# Antibody substitutions against a DUF6455 domain-containing protein from Tranquillimonas alkanivorans

Target sequence: MLGMSRYDRHAMLVNRMADTAGVDLGEALQRGRITPDDLSDLVFSCVACRDADACPKWLDDHAGRTVPAPGFCRNKPWFEARRAEVVADAPRDHGEER

Starting antibody Fv, with heavy (H:) and light (L:) chains each numbered sequentially: VH: QVQLQESGPGLVAPSQSLSITCTVSGFSRTYFGINWVRQPPGKGLEWLGMIYENGSTYYNSALKSRLSISKDNSKSQVFLKMNSLHTDDTARYYCAREKKATLDYWGQGTTVTVSS VL: DIVLTQSPASLSASVGETVTITCRASGNIELVLAWYQQKQGKSPQLLVYYASLLADGVPSRFSGSGSGTQYSLKINSLQPDDFGSYYCQHPEGNESTFGGGTKLEIK

Predicted structure:
Amino acid sequence: MLGMSRYDRHAMLVNRMADTAGVDLGEALQRGRITPDDLSDLVFSCVACRDADACPKWLDDHAGRTVPAPGFCRNKPWFEARRAEVVADAPRDHGEER
Amino acid sequence: QVQLQESGPGLVAPSQSLSITCTVSGFSRTYFGINWVRQPPGKGLEWLGMIYENGSTYYNSALKSRLSISKDNSKSQVFLKMNSLHTDDTARYYCAREKKATLDYWGQGTTVTVSS
Amino acid sequence: DIVLTQSPASLSASVGETVTITCRASGNIELVLAWYQQKQGKSPQLLVYYASLLADGVPSRFSGSGSGTQYSLKINSLQPDDFGSYYCQHPEGNESTFGGGTKLEIK
Repeated sequence: MLGMSRYDRHAMLVNRMADTAGVDLGEALQRGRITPDDLSDLVFSCVACRDADACPKWLDDHAGRTVPAPGFCRNKPWFEARRAEVVADAPRDHGEER
Repeated sequence: QVQLQESGPGLVAPSQSLSITCTVSGFSRTYFGINWVRQPPGKGLEWLGMIYENGSTYYNSALKSRLSISKDNSKSQVFLKMNSLHTDDTARYYCAREKKATLDYWGQGTTVTVSS
Repeated sequence: DIVLTQSPASLSASVGETVTITCRASGNIELVLAWYQQKQGKSPQLLVYYASLLADGVPSRFSGSGSGTQYSLKINSLQPDDFGSYYCQHPEGNESTFGGGTKLEIK
């Protein structure tokens, strides 16, 4: 929080929440699946959140795990839709036969 | 181009139900929600509710018992239903796209009059 | 729940003047405020988001400011096309609320 803008603080929260929800935003951006404007939209949606103080604590409690985004997260519907796309594209148990 | 267009019944009797269709085009719905807002004649804007891409719905708590929002992705349509109409439900009804936690594109609205 | 109170309810001004419209929130909303313009007989249009950022295509003579519970929309060098109603909005969790509106009439 030292010297960071509100936008930057929420950008960090969005990145942490995506990781916890099993969505790799960096990879999606690099592959052109999402745009920088899409990321900006997520950050501003997060800025509107009334649970910004509780969010870092929740993320700390779930660090290193992959779990659904919490009910208070304004981006939860987006992460769930994106996670469904990732699961659909994942290799099968015998993924070598793709 | 982003376009939203509302289509509704015009005139409805009290105690009946209202159904309005919002047809959307020109943008991905995966980012944000479609919101419903109404405006009684000569009055301000009142937020009614929203639906996100994954189907999650949220409603103005004062009206929640009478409202239902749903969608049909195959037709790019979002639906507003309001039950148990009163004459003070007379308003222009808008649908609008939510982006950056704001409503950046609005339909032209459709007027619904609740009268005997 | 957050309540938004706009003032004045109506305002008359001449072309070329500068006007300021205010929006007061019942609690700290930390810059999460948007402004909309609604011209007579038209749909609302987004002007400002996050208290001070201009939406695409909005002239720089519009500006938003504020913090905490007090926010303002300023219109420099008022044009005939600026008359209409102005609304502030705050999304709260998964709900949203509008201010009561300010009607701007051009003399």

All structures and binding effects here are computed, not measured.

## Y to W at position H:52

Is the predicted effect of this substitution on affinity positive, negative, or null?

Result: Null, so the starting design remains the incumbent, the best design so far.

H:Y52, in CDR-H2, rests against target P77, and tryptophan does the same. The antibody shifts, bringing H:Y31 against P77 too. Aromatic rings stack well on proline, and the larger ring apparently offers nothing extra.

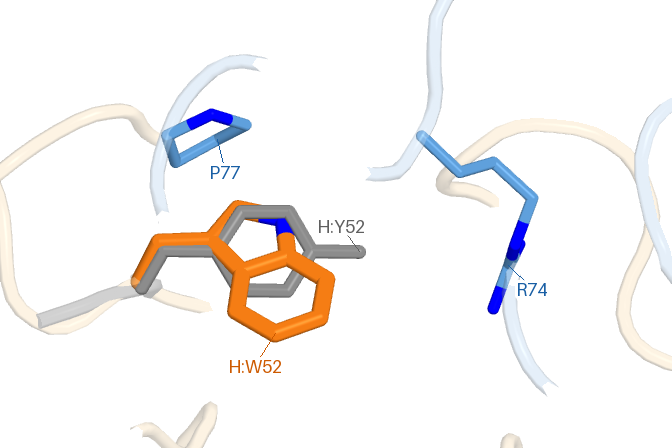
Y to W at H:52 near target R74 and P77, with the old side chain gray, the new one orange and target residues blue. Only one of the repeated predictions is pictured each time, with dashes for its possible hydrogen bonds; the text follows the consensus of the predictions, so the two can differ.

## N to W at position L:94

Would this substitution be a predicted gain or loss for binding?

Result: A gain. The variant becomes the incumbent.

In CDR-L3, L:N94 only grazes target R74, whereas tryptophan lies against both C73 and R74. Its broad ring probably covers loop surface that asparagine leaves exposed. Next door, L:G93 gains a backbone-to-backbone hydrogen bond with target A48, while H:Y31 now touches and hydrogen-bonds to target E85.

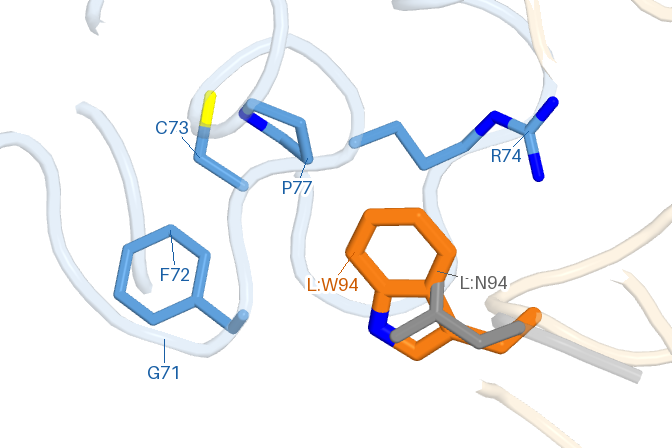
N to W at L:94 beside the target stretch G71 to R74 and P77.

## Y to R at position H:31

Would this variant be a stronger or a weaker candidate for binding, as modelled?

Result: Neither; it seems equivalent, and tyrosine stays.

H:Y31, in CDR-H1, contacts target W78, R82 and E85. Arginine keeps W78, gives up the others and forms a salt bridge with target D38, while H:K100 settles against target S40. The new charge pair may merely compensate for what is lost.

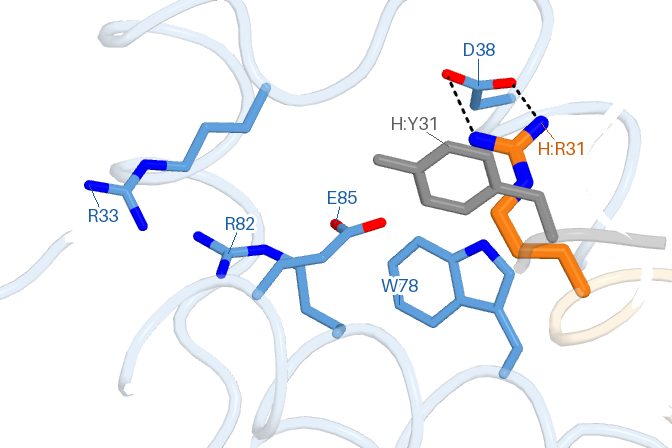
Y to R at H:31 with target D38, W78, R82 and E85.

## Y to F at position H:58

Is this variant predicted to bind more weakly than the incumbent, or more strongly?

Result: Probably neither; they are roughly equal, and the incumbent stands.

H:Y58, in CDR-H2, just brushes target P77. Phenylalanine, lacking the hydroxyl, makes no lasting contact, and H:Y31 stops packing against target E85. The hydroxyl seems dispensable at this edge of the interface.

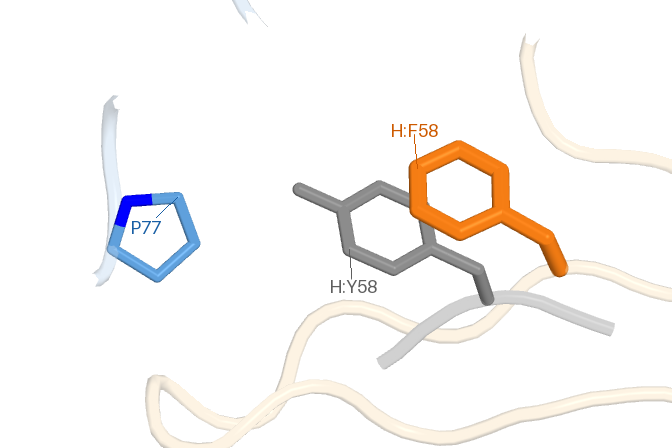
Y to F at H:58 near target P77.

## Y to L at position H:31 and Y to K at position H:58

In which direction do these substitutions push predicted binding?

Result: Downward. Neither is kept.

H:L31 retains target W78 but trades R82 and E85 for D38 and D41, acidic neighbours whose charges leucine cannot balance. H:K58 loses the faint touch on target P77.

Elsewhere, H:F32 meets target D41, and H:R29 pairs with target E85 while approaching the like-charged R82. Hydrogen bonds from H:N54 to target E80 and from L:G93 to target A48 disappear. Because the substitutions arrive together, neither can take the blame alone.

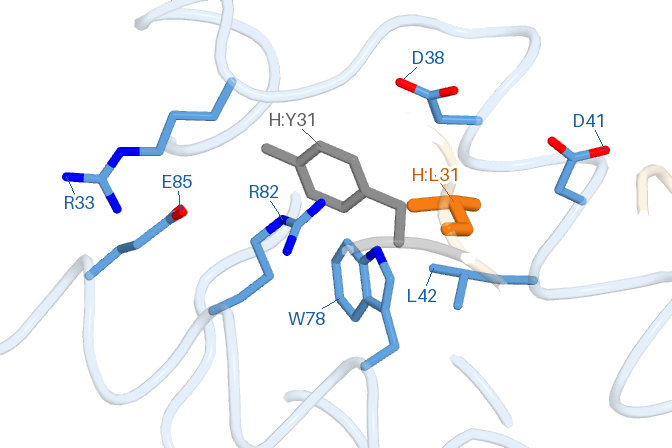
Y to L at H:31 with target D38, D41, W78, R82 and E85.

## K to R at position H:100 and P to L at position L:91

Is this pair a predicted upgrade?

Result: Yes, an upgrade. Both substitutions join the incumbent.

In CDR-H3, H:K100 forms a salt bridge with target D37, hydrogen-bonds to S40 and lies against D41 and F44. Arginine hydrogen-bonds to the D37 backbone, forms a salt bridge with D41 and packs along S40, D41 and F44. Its flat, charged tip plausibly suits this acidic helix.

In CDR-L3, L:P91 sits against target A48, whereas leucine only skims A48 and R74. H:Y31 loses target E85, and H:N54 loses its bond to target E80. Neither substitution is tested alone, so they share the credit.

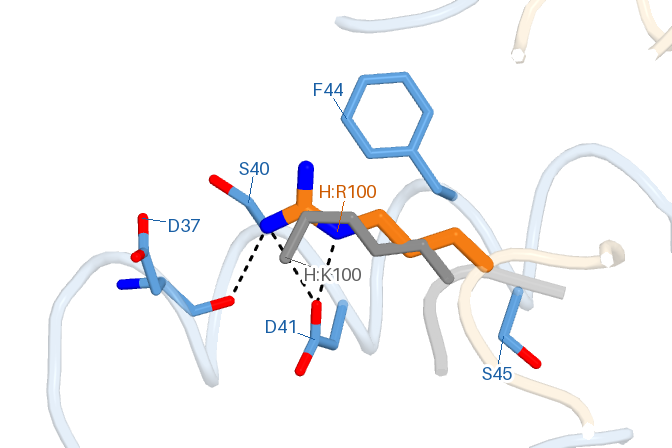
K to R at H:100 with target D37, S40, D41 and F44.

## N to T at position H:54

Is the computed effect on affinity positive, negative, or null?

Result: Null. Asparagine stays.

H:N54, in CDR-H2, hardly reaches target P77 in this incumbent. Threonine packs against it, as suits a side chain with a methyl group, but the added contact seems too modest to matter.

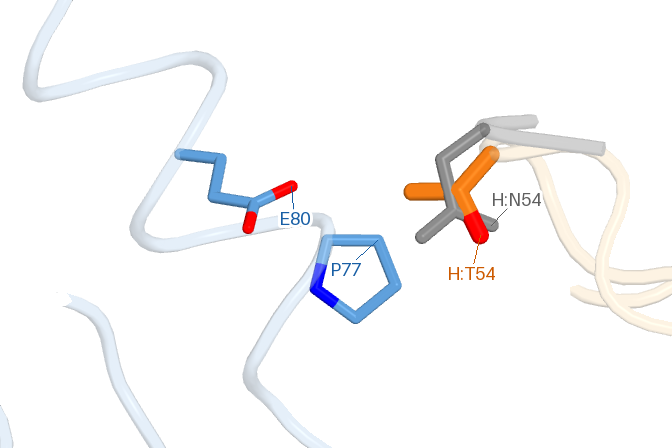
N to T at H:54 near target P77 and E80.

## G to K at position L:93

Would this substitution be a gain or a loss for modelled binding?

Result: A loss, and a large one. Glycine stays.

L:G93 uses its backbone to hydrogen-bond with target A48 and R74, and lysine preserves both bonds. However, L:E92 loses its backbone bond to target R50, and H:R100 loses the target D37 backbone and S40. New contacts from H:R29 to target R82, and from H:E53 to target A81 and R82, do not compensate.

The local contacts do not explain so large a drop. The loop may need glycine's flexibility, or a positive charge may be unwelcome near target R50 and R74.

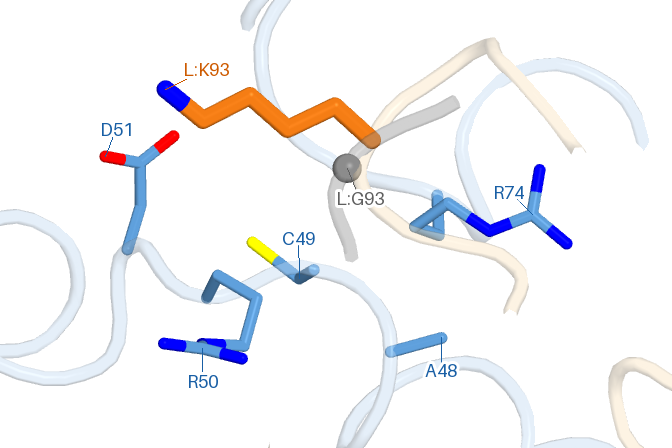
G to K at L:93 with target A48, R50 and R74.

## E to L at position H:98

Would this variant be a stronger or a weaker candidate for predicted binding?

Result: Weaker, it seems. The incumbent keeps glutamate.

H:E98, in CDR-H3, forms a salt bridge with target R74, which uncharged leucine scarcely contacts. H:R100 also loses the target D37 backbone and S40. Salt bridges appear from H:E53 to target R82 and from H:K99 to target D37, and H:N54 bonds to target E80. Even so, depriving R74 of its charge partner probably costs more.

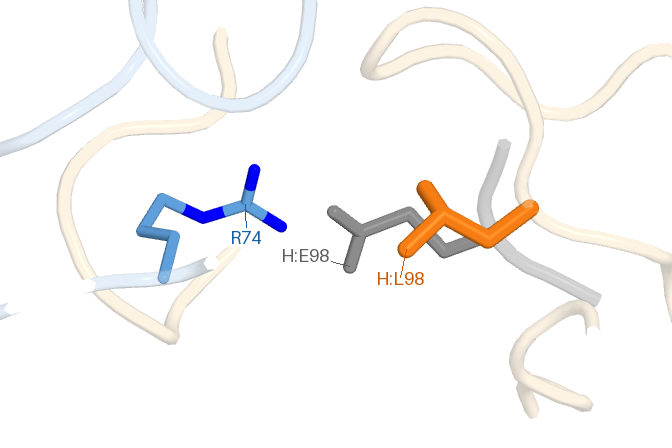
E to L at H:98 beside target R74.

## E to H at position L:30

Is this variant expected to bind more weakly than the incumbent, or more strongly?

Result: More strongly, most likely. It becomes the incumbent.

L:E30, in CDR-L1, lies against target R6 and forms a salt bridge with it. Histidine keeps only the packing. Meanwhile H:N54 hydrogen-bonds to target E80, L:L91 settles against target R74, and L:W94 hydrogen-bonds to the target G71 backbone. The benefit may therefore come from better seating across the interface, outweighing the lost charge pair.

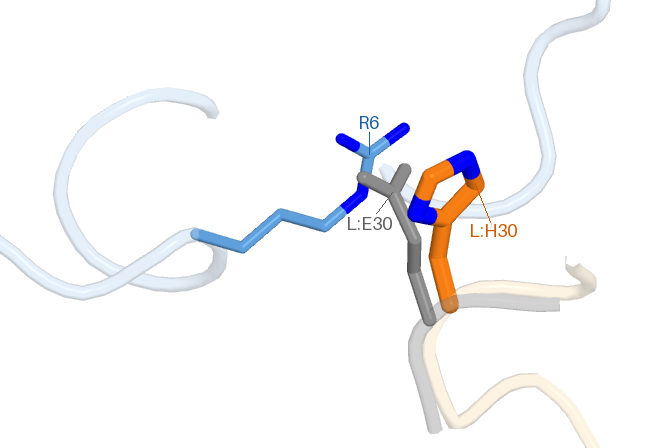
E to H at L:30 beside target R6.

## H to W at position L:30

In which direction does this substitution move computed affinity?

Result: Downward. Histidine is retained.

Tryptophan still lies against target R6, but the contacts that arrived with histidine vanish: H:N54 with target E80, L:L91 with target R74, and L:W94 with target G71. Glutamate, histidine and tryptophan all touch R6, so that contact cannot explain their order. The compact ring may simply let the other loops sit better.

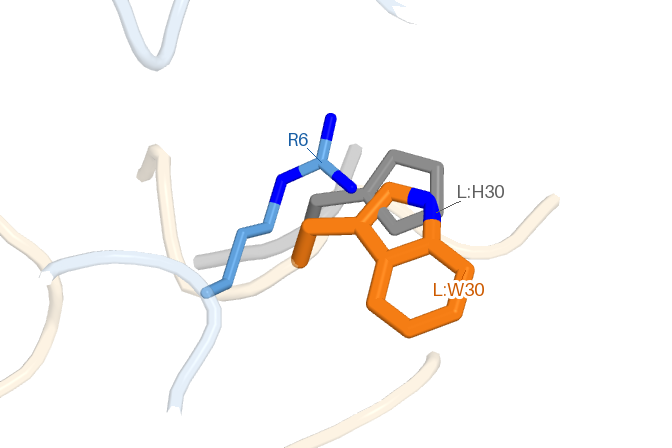
H to W at L:30 beside target R6.

## F to K at position H:32

Is this substitution an upgrade in predicted binding?

Result: No, more of a sidegrade. Phenylalanine stays.

H:F32, in CDR-H1, has no persistent target contact in the incumbent. Lysine reaches target D41 and L42, and H:R100 gains a backbone hydrogen bond to D41. However, H:K99 and H:R100 lose their salt bridges to D41, and H:R100 leaves target S40. Another positive side chain seems only to reshuffle an acidic patch that already has partners.

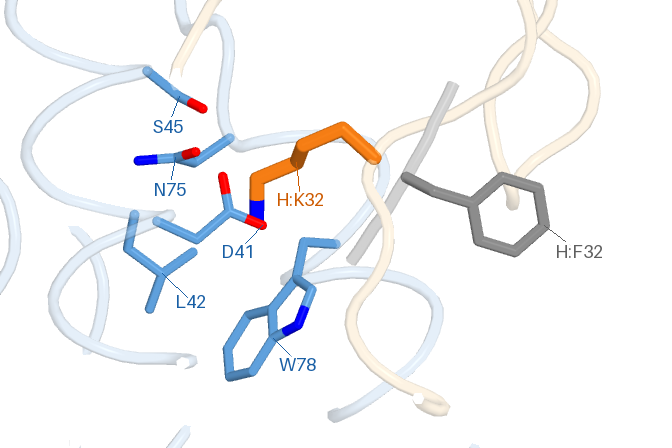
F to K at H:32 near target D41 and L42.

## L to E at position L:31

Is the modelled effect on affinity positive, negative, or null?

Result: Null. The incumbent is unchanged.

Neither leucine nor glutamate holds a contact with the target from this CDR-L1 position, so the added charge finds no steady partner. H:R29 moves away from the like-charged target R82, without evident benefit.

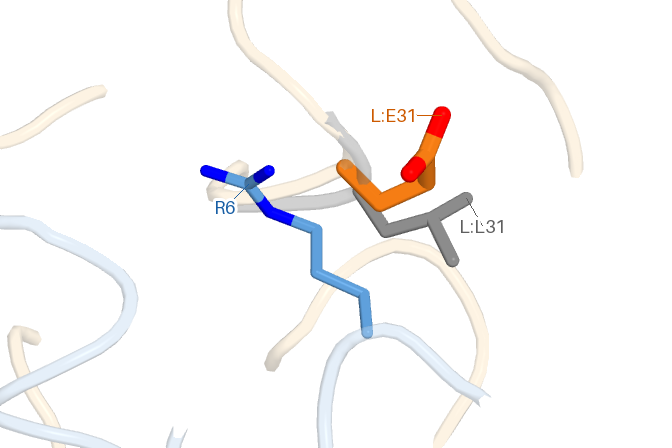
L to E at L:31 with target R6.

## Y to F at position H:31

Would this substitution be an expected gain or loss for binding?

Result: Neither one. Tyrosine remains.

H:Y31 touches the target in earlier designs but has no stable contact in this incumbent, and phenylalanine has none either. With no hydrogen bond to the target at stake, removing the hydroxyl presumably costs little.

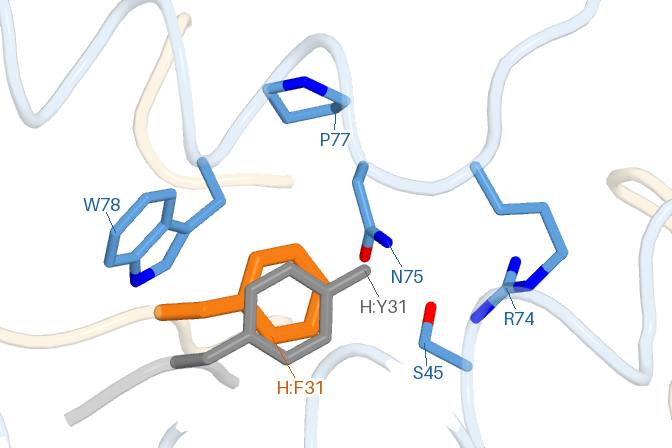
Y to F at H:31 with target R74, P77 and W78.

## F to Y at position H:27

Would this variant be a stronger or a weaker candidate in the binding predictions?

Result: Neither; it seems equivalent, and the incumbent holds.

H:F27, in CDR-H1, does not consistently touch the target, and neither does tyrosine. The ring is preserved and the new hydroxyl finds no target partner, which probably explains the indifference.

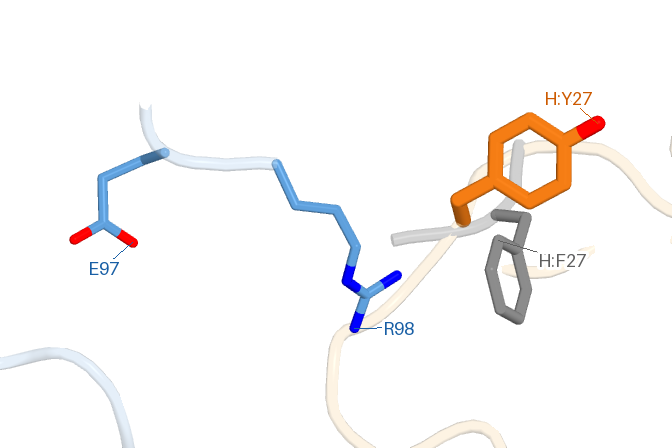
F to Y at H:27 with target E97 and R98.

## N to G at position H:54

Is this variant predicted to bind more weakly than the incumbent, or more strongly?

Result: More weakly, most likely. Asparagine is kept.

H:N54 now rests on target P77 and hydrogen-bonds to target E80. Glycine does neither, and L:W94 loses its bond to the target G71 backbone. Since threonine is tolerated in an earlier incumbent, the position seems to need a side chain that reaches P77, though not necessarily asparagine.

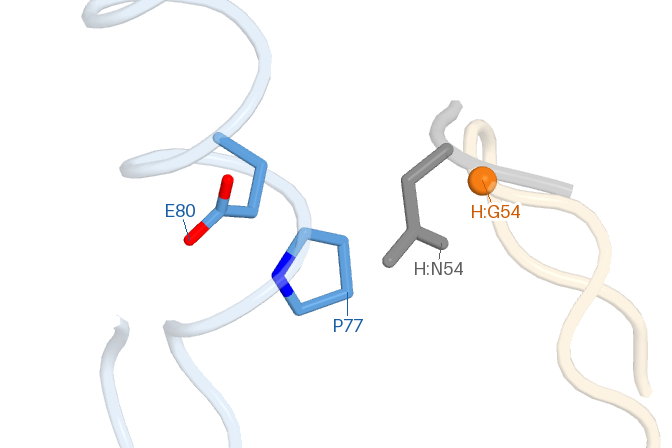
N to G at H:54 near target P77 and E80.

## The overall best design

The best design carries N to W at L:94, K to R at H:100, P to L at L:91 and E to H at L:30. Its predicted binding is far better than that of the starting design, and its interface is modelled with confidence.

Final sequence: VH: QVQLQESGPGLVAPSQSLSITCTVSGFSRTYFGINWVRQPPGKGLEWLGMIYENGSTYYNSALKSRLSISKDNSKSQVFLKMNSLHTDDTARYYCAREKRATLDYWGQGTTVTVSS VL: DIVLTQSPASLSASVGETVTITCRASGNIHLVLAWYQQKQGKSPQLLVYYASLLADGVPSRFSGSGSGTQYSLKINSLQPDDFGSYYCQHLEGWESTFGGGTKLEIK

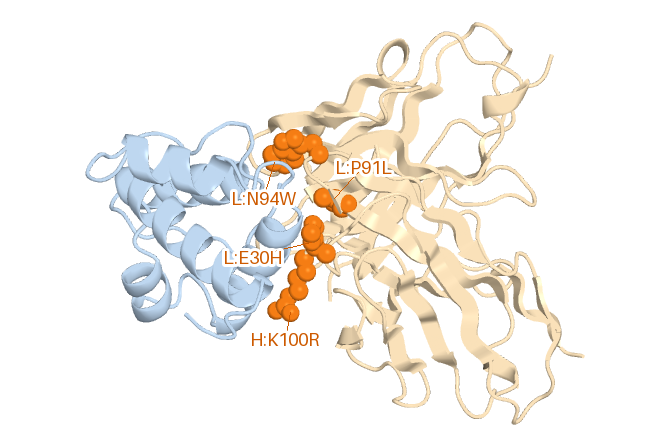
The whole final complex, with the target pale blue, the binder pale orange and side chains that differ from the start as orange spheres.

## What this target wants from a binder

The predictions favor surrounding target R74 and its loop with an acidic partner at H:98, a broad aromatic ring at L:94 and glycine at L:93, whose backbone bonds to target A48 and R74.

At target D37 and D41, they favor the positive pair H:K99 and H:R100, with the arginine supported only alongside leucine at L:91. Target F44, V47 and A48 meet the aromatic and hydrophobic L:V32, L:Y49, L:Y50 and L:L53, although no variant tests these. Around target P77 and E80, an aromatic ring at H:52 and a small polar side chain at H:54 fare well. Beside target R6, histidine is preferred at L:30.

The predictions disfavor lysine at L:93 most sharply. They also argue against leucine at H:98, glycine at H:54, tryptophan at L:30, and leucine at H:31 combined with lysine at H:58. Extra positive charge at H:31 or H:32 brings no predicted gain, and neither do the substitutions tried at positions that make little or no contact with the target.